Our target is a DUF4911 domain-containing protein from Candidatus Binataceae, possibly just one domain of it: MDMKSNDRHDDPAASASAGPAIKSVLFWIEPRKMTLFKAIIESYDNLATLRTEDPIHHRLRLYYGIESEADVMDLLDRIAAEFLLRRLE

We start from an antibody Fv, with these heavy and light variable domains: VH: EVQLQQSGAEIVRSGASVKLSCAASGFDTRYSIVHWVKQRPEQGLEWIGWILPRISDTAYAPKFQGKATMTADTSSNTAYLQLSRLTSEDTAVYFCNGKSFTPSRPYRDYWGQGTTLTVSS VL: DVLMTQTPLSLPVSLGDQASISCRSSQSLSPNNFGIYFEWYLQKPGQSPKLLIYKASNLASGVPDRFSGSGSGTDFTLKISRVEAEDLGVYYCFQKEQFPFTFGGGTKLEIK

Every structure and binding outcome here is a prediction from a modelled interface, not a measurement. Numbering runs sequentially along each chain. Antibody residues are marked heavy or light, and the rest are the target's.

The site is mostly helical. The heavy chain covers a stretch from R32 to Y44 and reaches L75, R78, I79, E82 and F83. The light chain meets D77, A80 and A81, along with F27, L76 and the loop residues L85 and R87. We compare each candidate with the parent, the best design so far.

## Candidate 1

So here's the deal with heavy D57G plus heavy F101R: it is predicted to bind worse, and we keep the parent. There, heavy D57 forms salt bridges with R32 and K33, while heavy F101 rests on I40, L75 and I79. The variant cannot be placed reliably, so we can only infer a cost from removing those bridges and bringing charge to a hydrophobic patch.

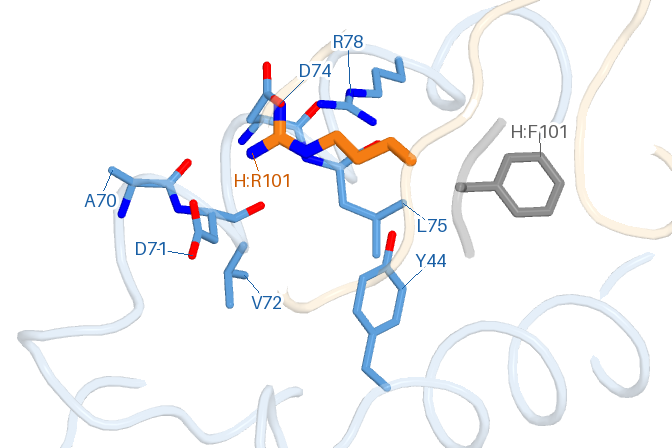
Heavy F101R is overlaid on the parent's pose, with the old side chain gray, the new one orange, and target residues including Y44, L75 and R78 blue. Dashes in these pictures mark polar contacts in a single prediction; the discussion ignores those that don't recur across predictions.

## Candidate 2

Heavy R105S with light F99Y: a better predicted binder, and our new parent. Neither old side chain holds a steady contact. Now heavy S105 makes a backbone hydrogen bond to R78, and light Y99 lies against L84. Heavy R108 also pairs with D74 and replaces heavy Y107 against R78, despite the like charge. Either mutation could be responsible.

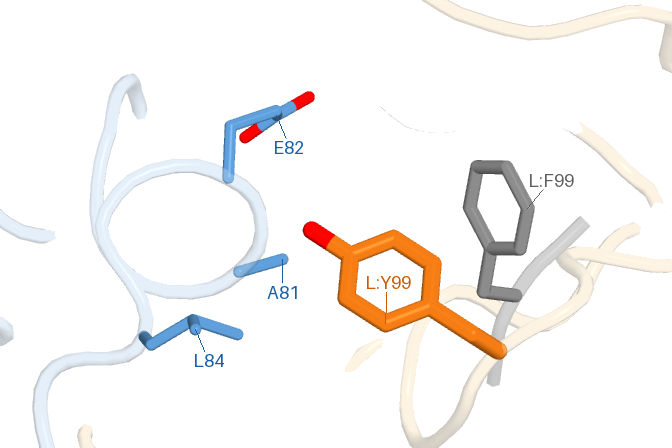
Light F99Y appears with target A81, E82 and L84.

## Candidate 3

What happens to predicted binding with heavy L52F and light F101D is that it goes down. Heavy 52 touches L36 and F83 either way, but light 101 lets go of A81. Packing also disappears between heavy H35 and E82, and between light Y99 and L84. An aspartate may be unwelcome so near the acidic E82.

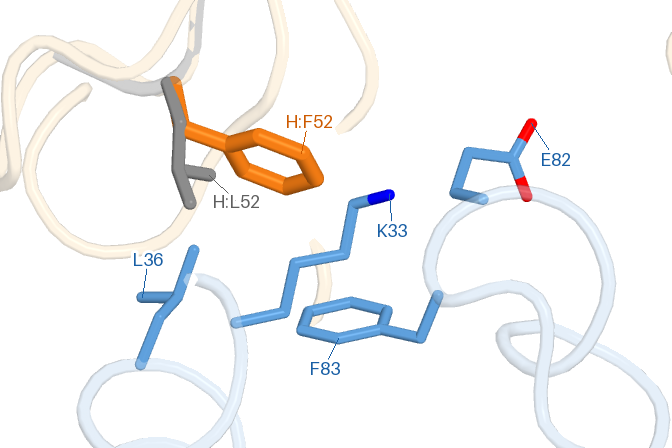
Heavy L52F appears near target L36 and F83, with the parent overlaid on the new pose.

## Candidate 4

Scoring light F34R with light K96Y suggests far poorer binding. In the parent, light F34 nestles among V25, F27, L76, A80, L85 and R87, and light K96 forms a salt bridge with E82. No dependable pose emerges for the variant. Arginine probably suits that largely hydrophobic patch poorly, and tyrosine cannot supply the lysine's charge.

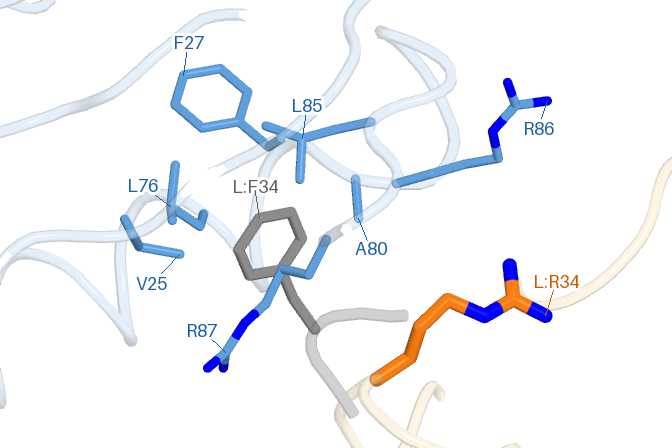
Light F34R appears with target F27, L76, L85 and R87.

## Candidate 5

Here's the deal with heavy S105D plus light Y37S: it is predicted to bind about the same, so the parent stays. Heavy 105 keeps its bond to R78, as a backbone contact can. Light 37 and light F34 both leave A80, and light K55 loses its salt bridge to D77, apparently at little net cost.

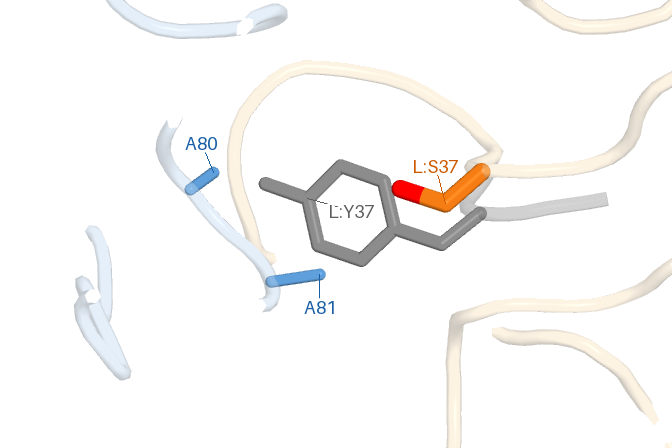
Light Y37S appears with target A80 and A81.

## Candidate 6

Heavy I33R with light Y37R: a far worse predicted binder. The parent sets heavy I33 against E82 and light Y37 against A80. Arginine near a glutamate sounds attractive, but two long, charged side chains may simply not fit. Without a trustworthy pose, that remains a guess.

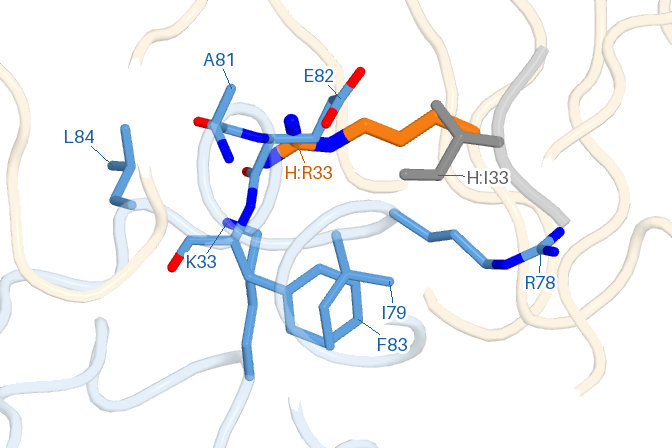
Heavy I33R is overlaid on the parent's pose near target I79, E82 and F83.

## Candidate 7

With heavy D57Y and heavy S104G, predicted binding goes up, and we carry both forward. Heavy 57 trades its salt bridges for packing against K33 and L36, where a ring can cover nonpolar surface. Heavy 104 gives up a hydrogen bond to D71 but keeps its backbone bond to D74. New hydrogen bonds also join heavy R54 to S43 and light N32 to the L85 backbone, so the gain may be spread around.

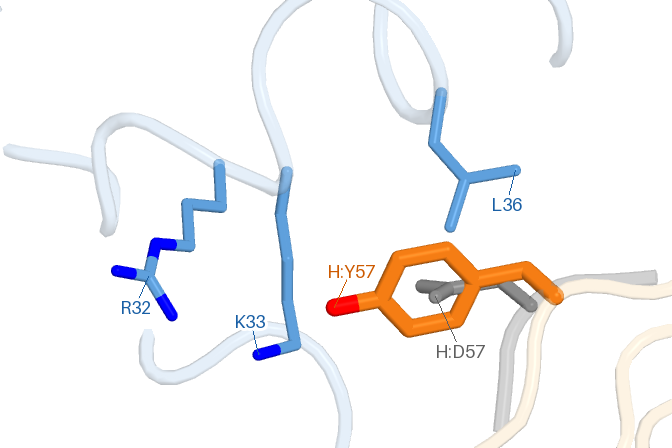
Heavy D57Y appears with target R32, K33 and L36, with the earlier binder overlaid on the new pose.

## Candidate 8

Scoring heavy I33V with heavy R108Y suggests poorer binding. The shorter valine hardly reaches E82. Heavy R108 pairs with both D74 and D77 in the parent, whereas tyrosine finds no lasting contact. New contacts elsewhere, to R78 and R86, seem not to make up the difference.

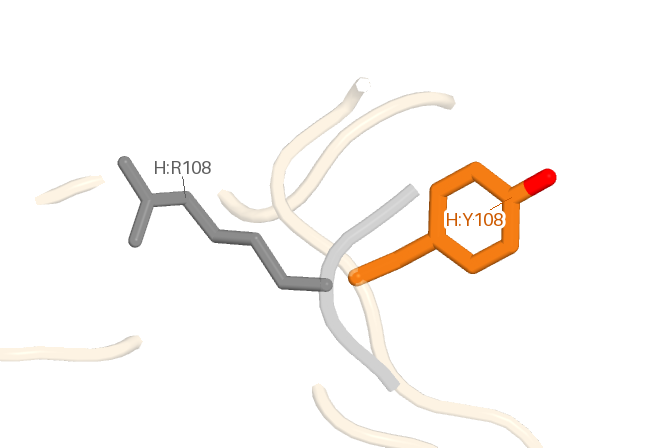
Heavy R108Y is shown with the parent overlaid on the new pose and no target residue near enough to draw.

## Candidate 9

So here's the deal with light N33P plus light F101Y: it is predicted to bind far worse. Proline still touches R87 but loses the hydrogen bond to its backbone, and neighboring light N32 loses its bond to L85. Light 101 swaps packing on E82 for bonds to the A81 and E82 backbone, while light Y99 leaves L84. Proline may distort its loop, though we cannot separate the two mutations.

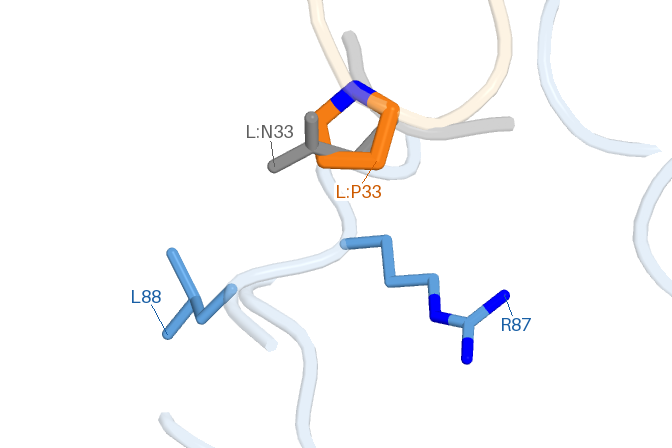
Light N33P appears with target R87 and L88.

## Candidate 10

Heavy L52F with light K55E: no real change in predicted binding, and no new parent. Heavy 52 still touches L36 and I40. Light 55 turns a salt bridge with D77 into a meeting of like charges, which ought to hurt. New contacts to I79, L85 and R86 may compensate.

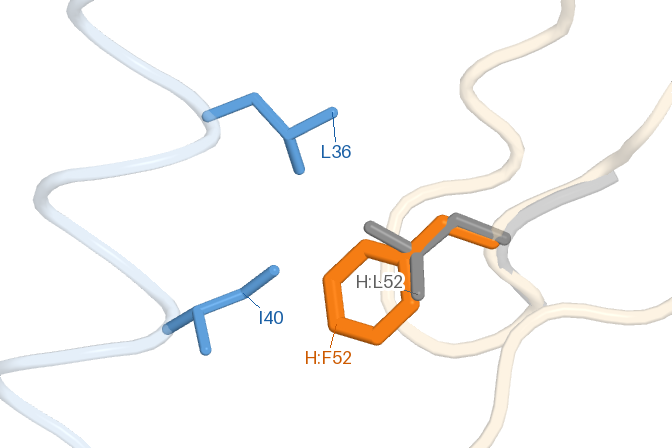
Heavy L52F appears with target L36 and I40.

## Candidate 11

What happens with heavy I33V and light N32G is that predicted binding drops. Valine again only grazes E82. Light N32 bonds to the backbone of L85 and R87 and leans on R86, whereas glycine merely brushes R87. The light K96 salt bridge to E82 goes too, so both smaller residues may loosen the fit.

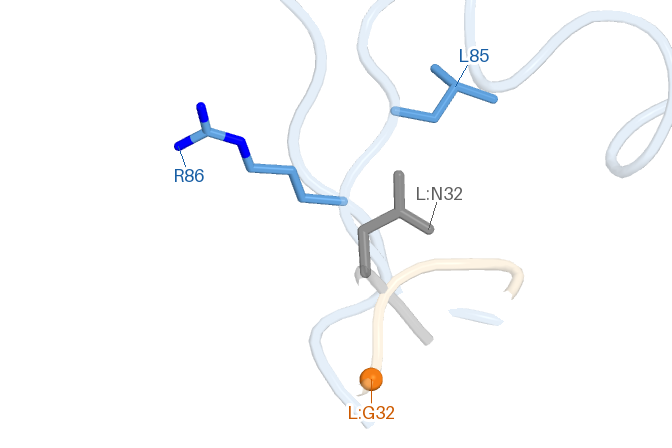
Light N32G appears with target L85 and R86.

## Candidate 12

Scoring heavy R54Q with light F34Q suggests essentially unchanged binding, so we keep the parent. Heavy 54 loses its hydrogen bond to S43. Light 34 gives up much of its hydrophobic packing, but the glutamine bonds to the backbone of L85 and R87, plausibly a fair exchange.

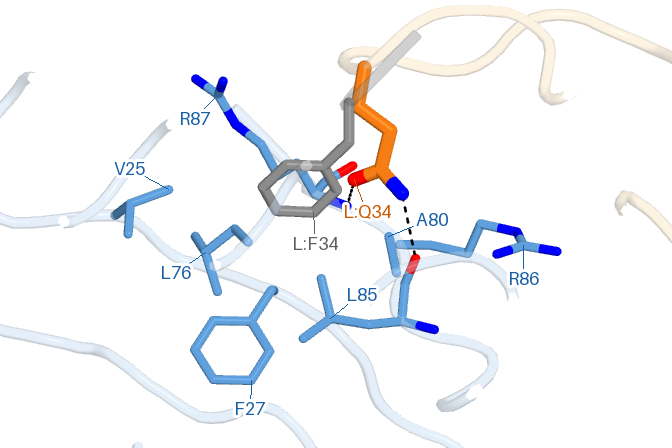
Light F34Q appears with target L76, A80, L85 and R87.

## Candidate 13

Here's the deal with heavy Y57T plus heavy F101Y: it is expected to bind about the same, and the parent stands. Threonine keeps L36 but loses K33. The tyrosine loses Y44 yet still covers I40, L75 and I79, which suggests that either aromatic ring can serve this patch.

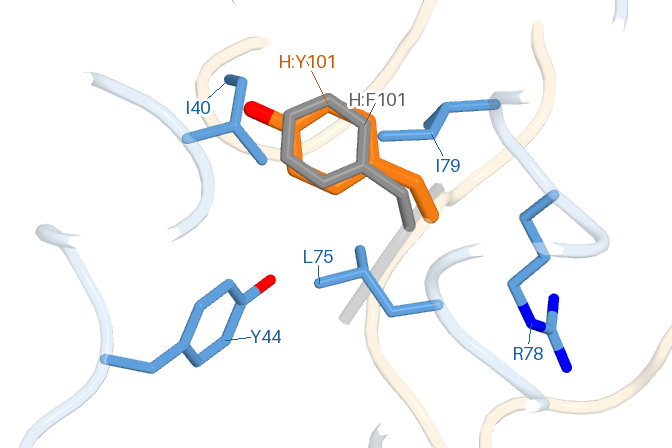
Heavy F101Y appears with target I40, Y44, L75 and I79.

## Candidate 14

Light F34S with light Y54F: about the same predicted binding, so neither is kept. Serine retains only R87, while light 54, in the framework, skims D77 either way. Light N33 gains bonds to the backbone of L88 and E89, perhaps offsetting the missing ring.

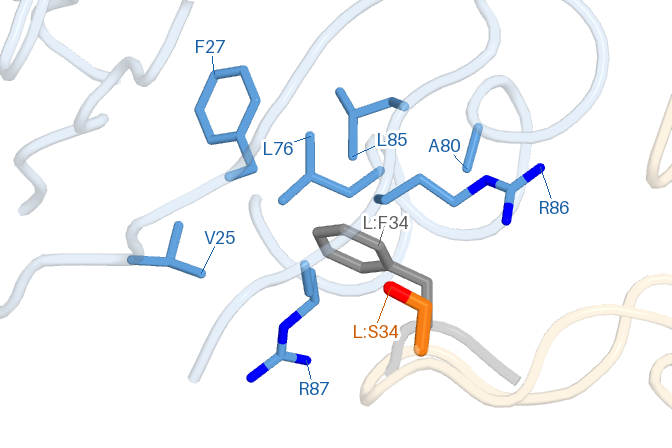
Light F34S appears with target L76, A80, L85 and R87.

## Candidate 15

With heavy Y57W and heavy S100Y, predicted binding goes down. Tryptophan holds K33 but loses L36, and heavy 100 keeps its backbone bond to R78. Surrounding contacts reshuffle, with heavy R54 losing its bond to S43 and heavy R108 its bridge to D74. The extra bulk may be nudging the loops.

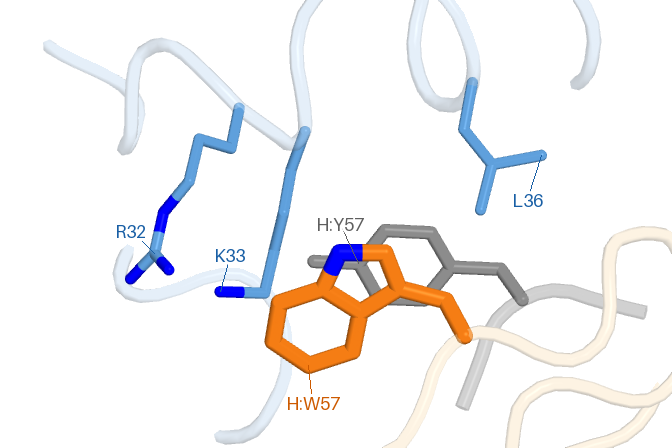
Heavy Y57W appears with target R32, K33 and L36.

## Candidate 16

Scoring heavy L52A with heavy G104L suggests poorer binding. Alanine reaches L36 but no longer I40, and heavy 104 loses its backbone bond to D74. Heavy Y57 also slips off L36. Perhaps alanine is too small for its space, or leucine too large for its turn of the loop.

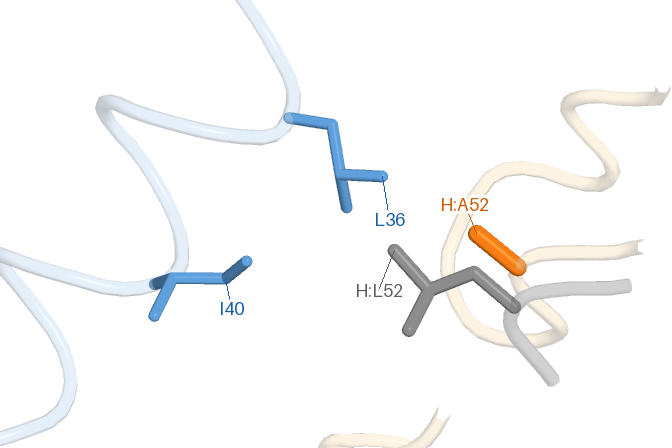
Heavy L52A appears with target L36 and I40.

## Candidate 17

So here's the deal with heavy S100D plus light F101M: it is predicted to bind worse. Heavy 100 keeps its backbone bond to R78, and light 101 still lies against E82. Only the bond from heavy G104 to D74 disappears. Candidate 10 tolerates that loss, so the contacts don't really explain this result.

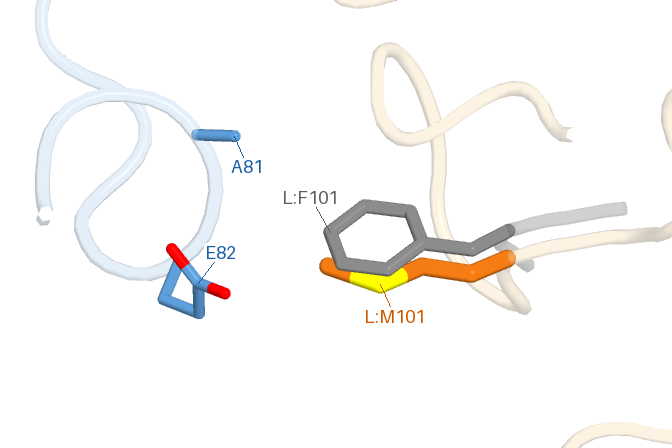
Light F101M appears with target A81 and E82.

## Candidate 18

Heavy I55F with light K96R: a better predicted binder, and we keep both. Where isoleucine touches only L36, the larger ring spreads across L36, A39 and I40. Light R96 preserves the A81 contact and the E82 salt bridge, and heavy L52 regains F83. Broader hydrophobic packing plausibly outweighs lost hydrogen bonds to Y44 and L85, though neither mutation is tested alone.

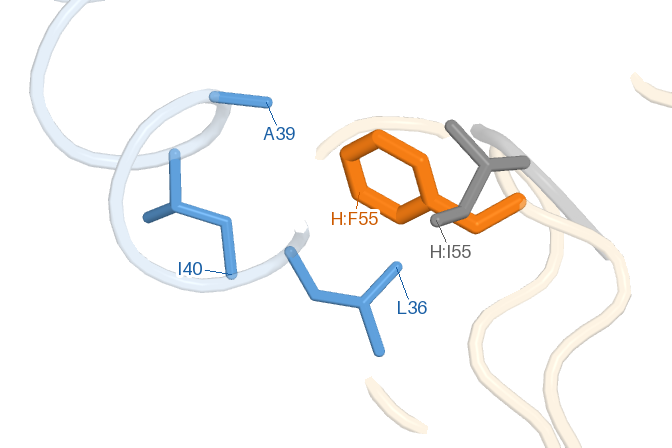
Heavy I55F appears with target L36, A39 and I40.

## What this target wants

Candidate 18 is our best design, with a confidently modelled interface and far better predicted binding than the start. It carries heavy I55F, D57Y, S104G and R105S, with light K96R and F99Y.

Here is its sequence: VH: EVQLQQSGAEIVRSGASVKLSCAASGFDTRYSIVHWVKQRPEQGLEWIGWILPRFSYTAYAPKFQGKATMTADTSSNTAYLQLSRLTSEDTAVYFCNGKSFTPGSPYRDYWGQGTTLTVSS VL: DVLMTQTPLSLPVSLGDQASISCRSSQSLSPNNFGIYFEWYLQKPGQSPKLLIYKASNLASGVPDRFSGSGSGTDFTLKISRVEAEDLGVYYCFQREQYPFTFGGGTKLEIK

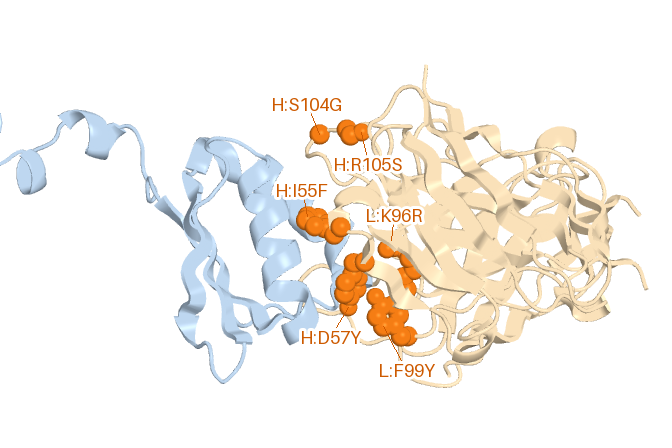
The whole final complex shows the target in pale blue, the binder in pale orange, and side chains changed from the start as orange spheres.

Because the mutations come in pairs, our lessons are inferences. The predictions favor hydrophobic cover over L36, A39, I40, L75 and I79: phenylalanine at heavy 55, an aromatic ring at heavy 101, and leucine or phenylalanine at heavy 52. Tyrosine or threonine at heavy 57 keeps hold of L36.

They also favor positive partners for the acidic residues, light 96 for E82 and heavy R108 for D74 and D77, although individual salt bridges can be spared. Small residues at heavy 104 and 105 suit backbone bonding to D74 and R78. Heavy I33 and light F101 flank E82, light Y99 covers L84, and light N32 and N33 offer hydrogen bonds to the target's loop. Light 34 is more forgiving than its packing suggests, accepting glutamine or serine.

What the predictions discourage are the candidates with arginine at heavy 33, heavy 101, light 34 or light 37, proline at light 33, or tyrosine in place of the charge at light 96 or heavy 108. They also argue for caution about trimming heavy 33, heavy 52 or light 32, enlarging heavy 100 or 104, and replacing light F101.